# Designing a minibinder for Mucin-6

The target is human Mucin-6 (MUC6).

Target sequence: GHCSLEGGSFVTTFDARPYRFHGTCTYILLQSPQLPEDGALMAVYDKSGVSHSETSLVAVVYLSRQDKIVISQDEVVTNNGEAKWLPYKTRNITVFRQTSTHLQMATSFGLELVVQLRPIFQAYVTVGPQFRGQTRGLCGNFNGDTTDDFTTSMGIAEGTASLFVDSWRAGNCPAALERETDPCS

Starting binder: GSEELFERAKELIDRAIEAARRGDFEEAKRLLDEAFKLIEEAARRGLDEELIEALRYAAKLVREGIEAGNPKLIRLAKYLLMIVWWEVDRR

Backbone model:
């Protein structure tokens, strides 16, 4: 299965459903019981231009009980807040420079992440067949059916990307980050 | 309660990040000082130690970014704060 995060906040799900959204939050890309130690993949979006409606990917995060690996658009890789020289390896994860413009996170559990650093920060998520029907988040549910890829965190299939994306905000960011655009400013 | 203090401290840190991004370092420092007072009050009221450590870490990163003139540290604090809040909420 392939999920992509490309410029202008465009996403294509594991079931090949494309959509675009505008947001300045952290979102859950992928949760699955196939990821060890309560693992999750997350995407961070922030304002990217002069328009308030322009947002883009600024970091991708792999989170588990032991690791908090951040790959940022500033070409900095950290784990648990510490900057790492590449190649960087844990028990199940290796992060390395694939090319002069691309980084790769390879894992033993069927998740692969490729991050394009230049000219535009983009990400490409690949999961093995064991993930079929067992994913949640912005990359969809990987069940071969595009009509329910906009399933919210509450299990409701939505017809619009905005409600779907909003439901997958991580942590406390939804209220605080949305209020940064409060009309009084 | 102590949950209110946590949310207020977090909001002050977020505002300090925004002020620092604008270059308003006097305002950012003032907001961080206020956040630190709320963090210590929350600690006295028995707020969970992991939440207290998360708030202190985020505030420290912003302060260090301001002192070093390093915007990467300020952006990192923003990203790490969101991740830390996610870890807290997963429990």
């Amino acid at each position: 299965g392939h999920c992509s995060l490309e410029g202008g906040s465009f996403v294509t799900t594991f079931d090949a459903r494309p959509y675009r959204f505008h947001g300045t939050c952290t979102y859950i890309l992928l949760q699955s019981p196939q990821l060890p130690e309560d693992g999750a993949l997350m995407a961070v979006y922030d304002k990217s231009g002069v328009s308030h409606s322009e947002t883009s990917l600024v970091a991708v995060v792999y989170l588990s009980r032991q690791d908090k690996i951040v790959i940022s658009q500033d070409e900095v890789v950290t784990n648990n807040g510490e900057a790492k020289w590449l190649p960087y390896k844990t028990r199940n994860i290796t992060v390395f420079r694939q090319t002069s413009t691309h980084l790769q996170m390879a894992t033993s559990f069927g998740l692969e992440l490729v991050v394009q650093l230049r000219p535009i920060f983009q990400a490409y998520v690949t999961v093995g067949p064991q993930f079929r029907g067992q994913t949640r988040g912005l990359c969809g549910n990987f069940n071969g059916d595009t009509t329910d890829d906009f399933t919210t965190s509450m299990g409701i299939a939505e017809g619009t990307a905005s409600l779907f994306v909003d439901s997958w905000r991580a942590g406390n960011c939804p209220a605080a980050l949305e209020r940064e655009t409060d009309p009084c400013s | 309660g102590s949950e209110e203090l946590f949310e207020r401290a977090k909001e002050l840190i977020d505002r300090a990040i925004e002020a620092a991004r604008r270059g308003d370092f006097e305002e950012a420092k003032r907001l961080l000082d206020e956040a630190f007072k709320l963090i210590e009050e929350a600690a006295r009221r028995g707020l969970d130690e992991e939440l207290i450590e998360a708030l202190r870490y985020a505030a420290k990163l912003v302060r260090e970014g301001i002192e070093a003139g390093n915007p990467k540290l300020i952006r990192l604090a923003k990203y790490l704060l969101m991740i830390v809040w996610w870890e807290v909420d997963r429990r």

All structures and binding outcomes described here are computed, not measured.

## 1. R21K, R90N

Binder R21 sits in helix 1 and R90 in helix 4. Neither has assignable contacts, since the starting binder cannot be reliably placed on MUC6. The mutant ranks just as poorly and still has no settled position, so the start remains the running best.

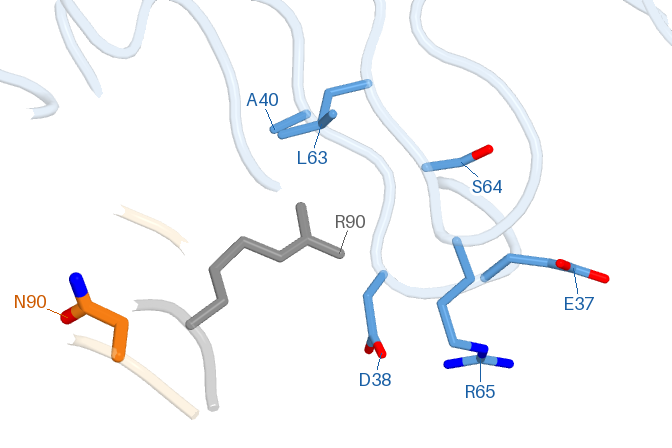
R90N near target D38, L63 and R65, with the old side chain gray, the new one orange and target residues blue. Only one of the repeated predictions is pictured each time, with dashes for its possible hydrogen bonds; the text goes by what most predictions agree on, which may be fewer bonds.

## 2. L76V, Y79W, I83V, W86F

These mutations line one face of helix 4, which has no defined contacts so far. The design ranks far better and becomes the running best.

Binder V76 now rests against target V70 and T78, while W79 covers target V44, V58, A59, V70 and S72. Binder V83 meets target M42, L63 and K68, and F86 reaches target I28, M42 and A170. The reshaped face probably complements these largely hydrophobic strands, though no single mutation can take the credit.

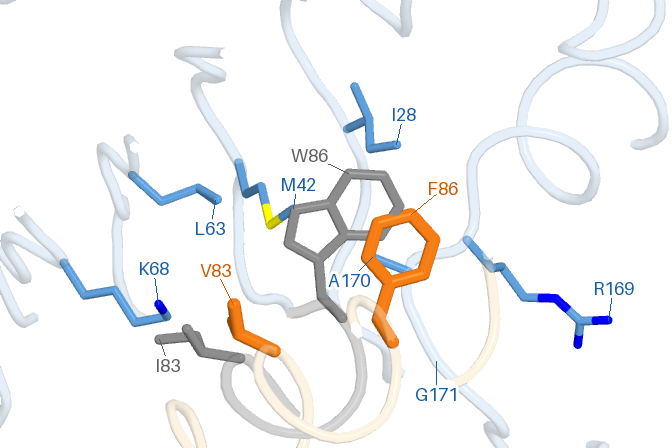
W86F and I83V beside target I28, M42, L63, K68 and A170.

## 3. E18H, W79M

Binder E18, in helix 1, has no lasting target contact, whereas W79 spans the valine-rich patch. The pair ranks far worse and is dropped.

The binder shifts, and its M79 keeps target V58, A59 and S72 but misses V44 and V70. A slim methionine probably cannot replace the broad tryptophan ring.

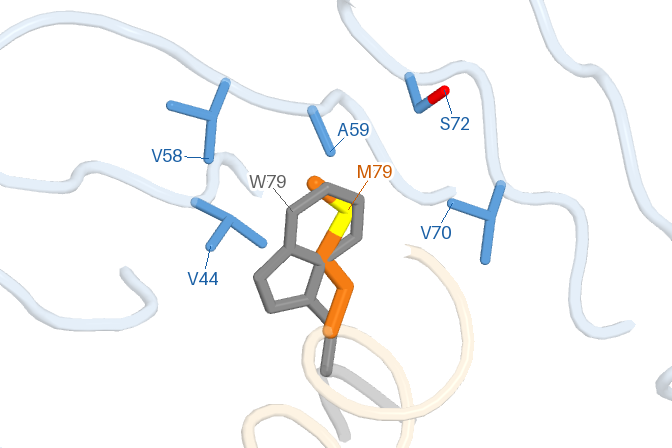
W79M among target V44, V58, A59, V70 and S72.

## 4. L73W, F86W

In helix 4, L73 grazes target V76, T78, G81 and A83, and F86 lies against target I28, M42 and A170. The result ranks far worse, leaving design 2 in place. No reliable binding position emerges, so contacts cannot tell us which mutation is responsible.

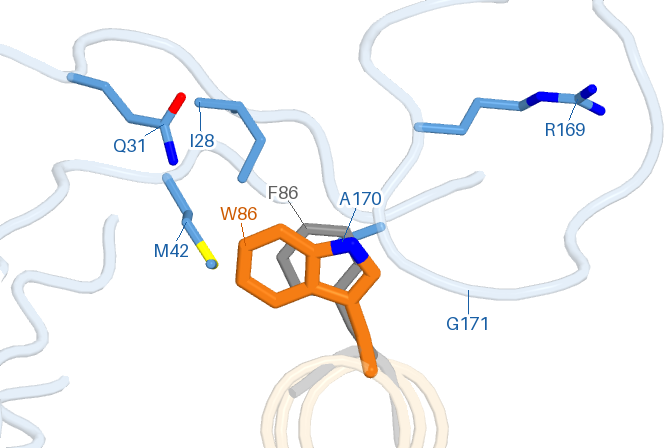
F86W near target I28, Q31, M42 and A170.

## 5. R15W, L73Y

Binder R15, in helix 1, has no regular partner on MUC6, and L73 makes only glancing contact. This design also ranks far worse and is discarded.

Neither new ring engages the target consistently. Elsewhere, binder Y57 loses target K68, and its hydrogen bond to target N80 moves to the backbone. These changes may contribute, but the cause is unclear.

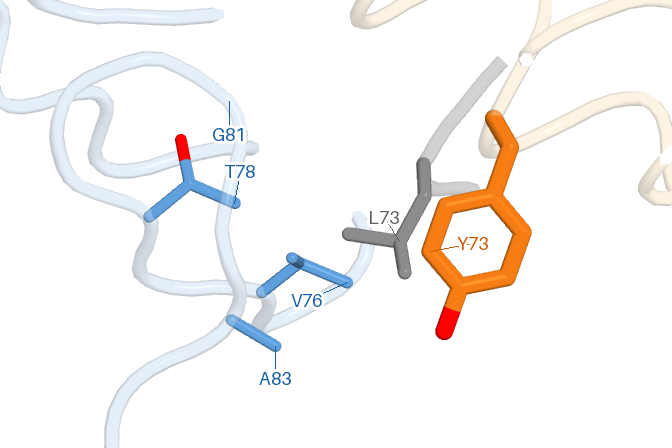
L73Y alongside target V76, T78, G81 and A83.

## 6. M82Q, F86W

M82, in helix 4, brushes target C25, T26, A170 and C173, while binder F86 sits on target I28, M42 and A170. Ranking far better, this design takes over as the running best.

Binder Q82 hydrogen-bonds to the backbone of target N172, and W86 keeps the phenylalanine's partners. The new bond, the larger ring or both may help. Evidently, the fate of F86W depends on the mutation that accompanies it.

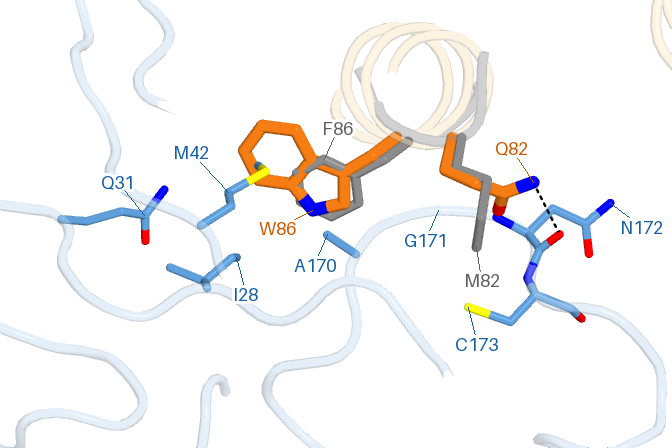
F86W and M82Q with target I28, M42, A170 and N172.

## 7. K72M, W79M, Q82S, W86Q

Along helix 4, K72 leans on target D74 and V76, W79 and W86 cover hydrophobic patches, and Q82 bonds to target N172. The combination ranks far worse and is not kept. The binder loses its defined placement, plausibly because removing both tryptophans strips away much of its nonpolar contact surface.

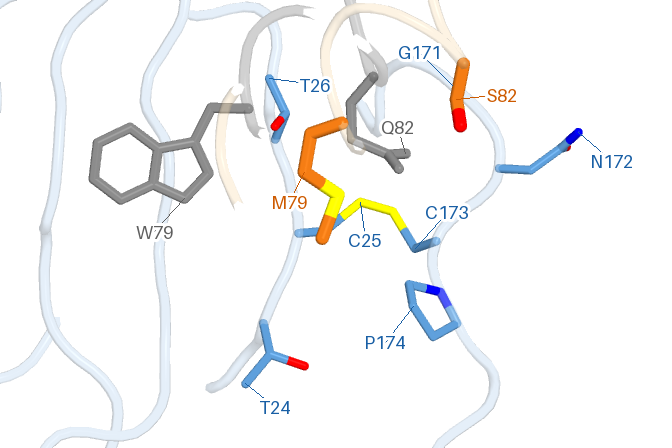
W79M and Q82S, shown with target T26, G171, N172 and C173.

## 8. L73Y, R75N, V76N, Q82N

Binder L73 skims the target, R75 forms a salt bridge with target D74, V76 contacts target V70 and T78, and Q82 bonds to target N172. The mutant ranks far worse, so design 6 stays.

Binder Y73 settles against target V76, T78 and A83. Binder N76 hydrogen-bonds to target S72 and T78 and to the backbone of target V70 and V76. However, N75 trades the salt bridge for a hydrogen bond, and N82 loses its predecessor's backbone bond. The new bonds may not repay these losses plus the cost of burying a polar amide.

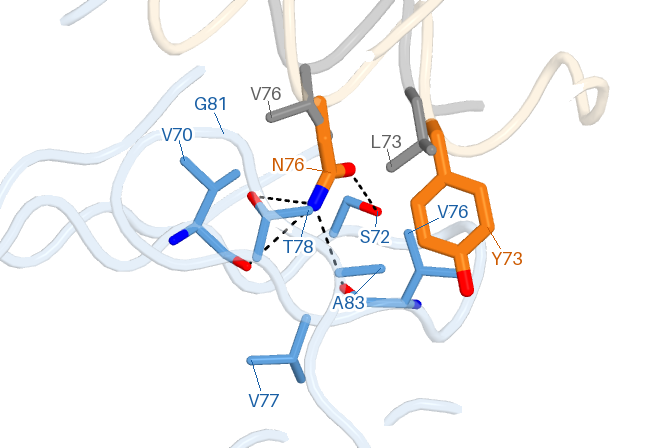
V76N and L73Y facing target V70, S72, V76, T78 and A83.

## 9. Y57W, Q82M

Y57, in helix 3, lies against target K68 and N80 and hydrogen-bonds to the latter, while binder Q82 bonds to target N172. Replacing both ranks far worse, and the running best holds. The prediction gives no dependable arrangement, possibly because the tyrosine hydroxyl and glutamine amide are both gone.

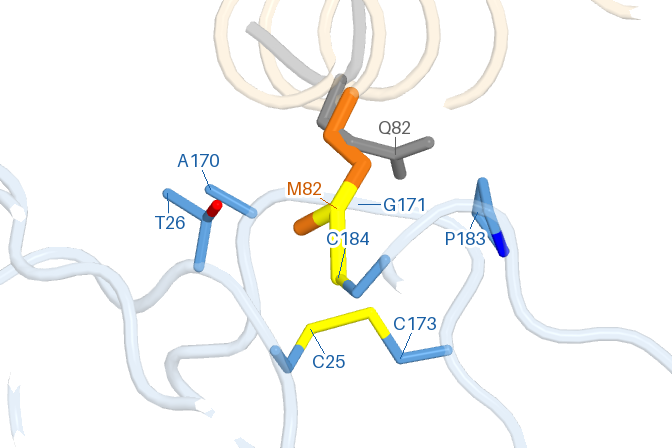
Q82M near target C25, T26, A170 and C173.

## 10. L80F, Q82M

L80, midway along helix 4, touches target K68 and V70, and binder Q82 supplies the bond to target N172. The design ranks far worse and is set aside.

Its placement is uncertain. Phenylalanine may crowd the interface, but designs 4, 9 and 10 all pair binder M82 with W86, so that combination could also be at fault.

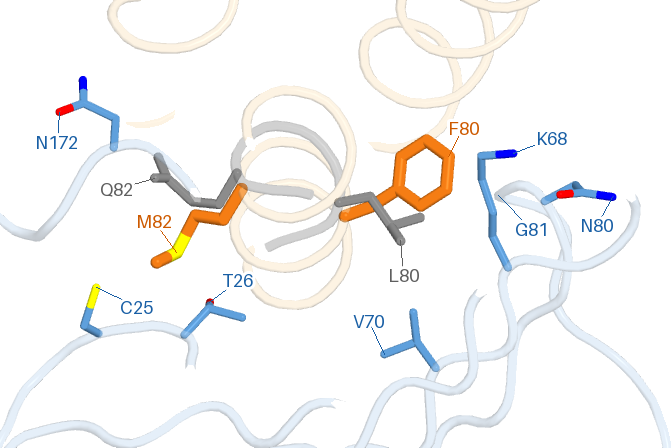
L80F and Q82M with target T26, K68, V70 and N172.

## 11. K37E, G65A, A77V, K78R, Q82V

Binder K37 (helix 2), G65 (helix 3), A77 and K78 (both helix 4) lack persistent target contacts, while Q82 bonds to target N172. This design ranks slightly better, and all five mutations carry forward.

Binder V82 only grazes target T26, A170 and G171, so the backbone bond is dispensable here. The other four stay off the interface. Binder W86 gains target L63, which may help, although binder R91 now approaches the similarly charged target R65. Alanine in place of glycine might also steady helix 3.

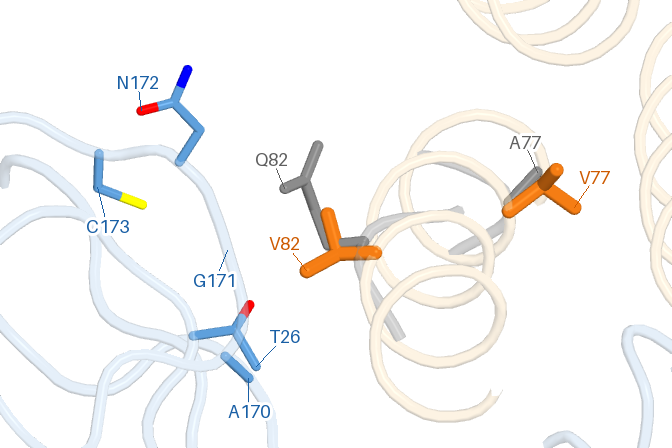
Q82V and A77V, shown with target T26, A170, G171 and N172.

## 12. Y57H, V83M, V84D

Binder Y57 contacts target K68 and N80. In helix 4, V83 meets target M42, L63 and K68, and V84 rests on that same lysine. The outcome is a far worse ranking, so design 11 stands.

Binder D84 forms a salt bridge with target K68, but H57 disengages, and M83 exchanges target K68 for V61. The new charge pair apparently cannot offset the lost packing and the tyrosine's missing hydrogen bond.

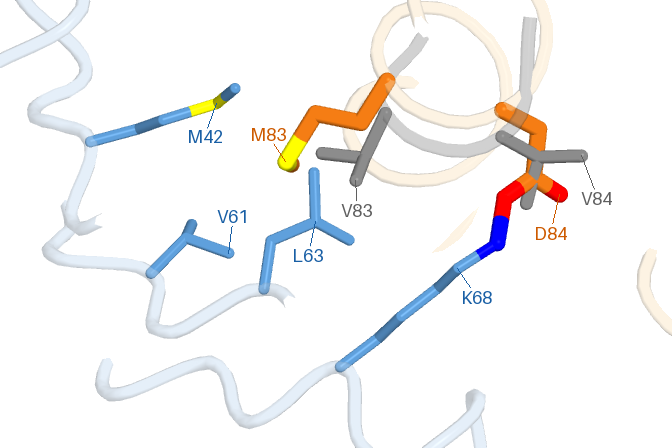
V83M and V84D beside target M42, V61, L63 and K68.

## 13. L80R

Binder L80 nestles against target K68 and V70. This lone mutation ranks far worse and is rejected. The binder no longer docks convincingly, probably because arginine brings a long, positive side chain into a nonpolar contact next to a positive lysine.

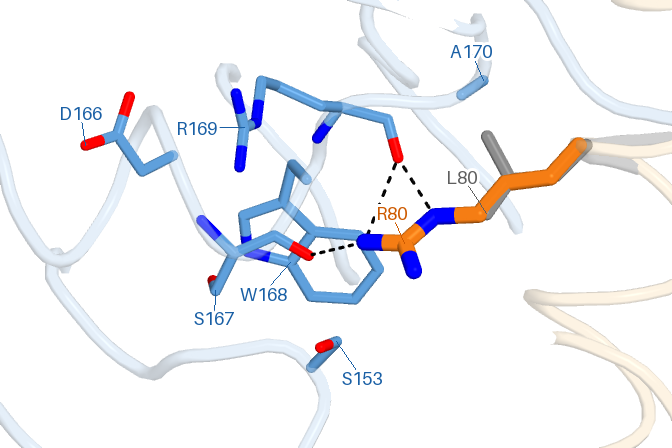
L80R, with the old binder overlaid on the new pose, near target S153, D166, W168 and R169.

## 14. E37K, A54E

Neither binder E37, in helix 2, nor A54, in helix 3, keeps contact with MUC6. The design ranks slightly worse, leaving the running best unchanged. Both new residues remain off the interface, and the mixed changes in charge pairing elsewhere offer no clear explanation.

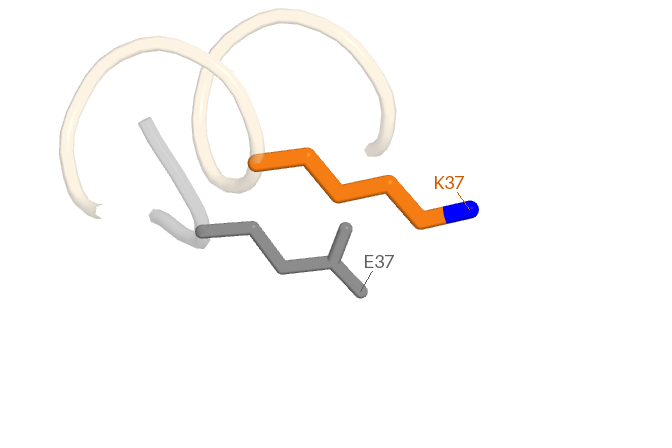
E37K, with no target residue close enough to draw.

## What MUC6 wants from a binder

Design 11 is the best overall, ranking far better than the start with a confidently predicted interface.

Final binder: GSEELFERAKELIDRAIEAARRGDFEEAKRLLDEAFELIEEAARRGLDEELIEALRYAAKLVREAIEAGNPKLIRVVRWLLVVVWWEVDRR

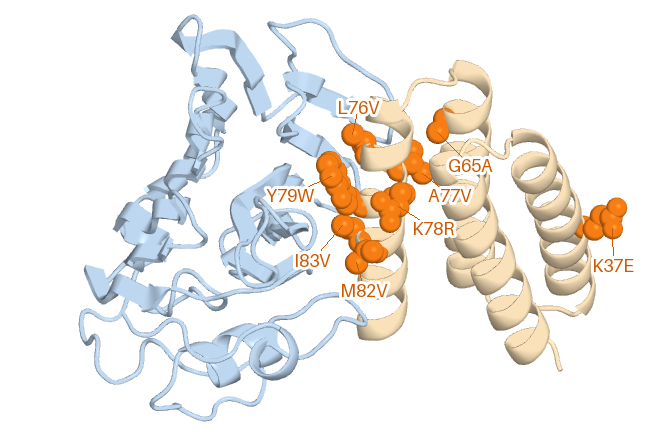
The final complex, with the target pale blue, the binder pale orange and side chains that differ from the start as orange spheres.

The predictions favor a hydrophobic face on helix 4 laid across the target's strands. Broad rings at binder W79 and W86 cover nonpolar patches, accompanied by compact V76, V83 and V84 and by leucine at 80. Around this core, binder R75 and E87 form salt bridges with target D74 and K68 respectively, binder K72 rests on target D74 and V76, and binder Y57 hydrogen-bonds to target N80. Alongside W86, binder position 82 accepts glutamine or valine.

The clearest thing to avoid is arginine at binder position 80, the only mutation tested alone. Less directly, the predictions disfavor methionine at 79, polar residues at 76, 84 or 86, large rings at 73, replacing Y57, and pairing M82 with W86. They favor preserving close nonpolar packing over adding hydrogen bonds or salt bridges within it.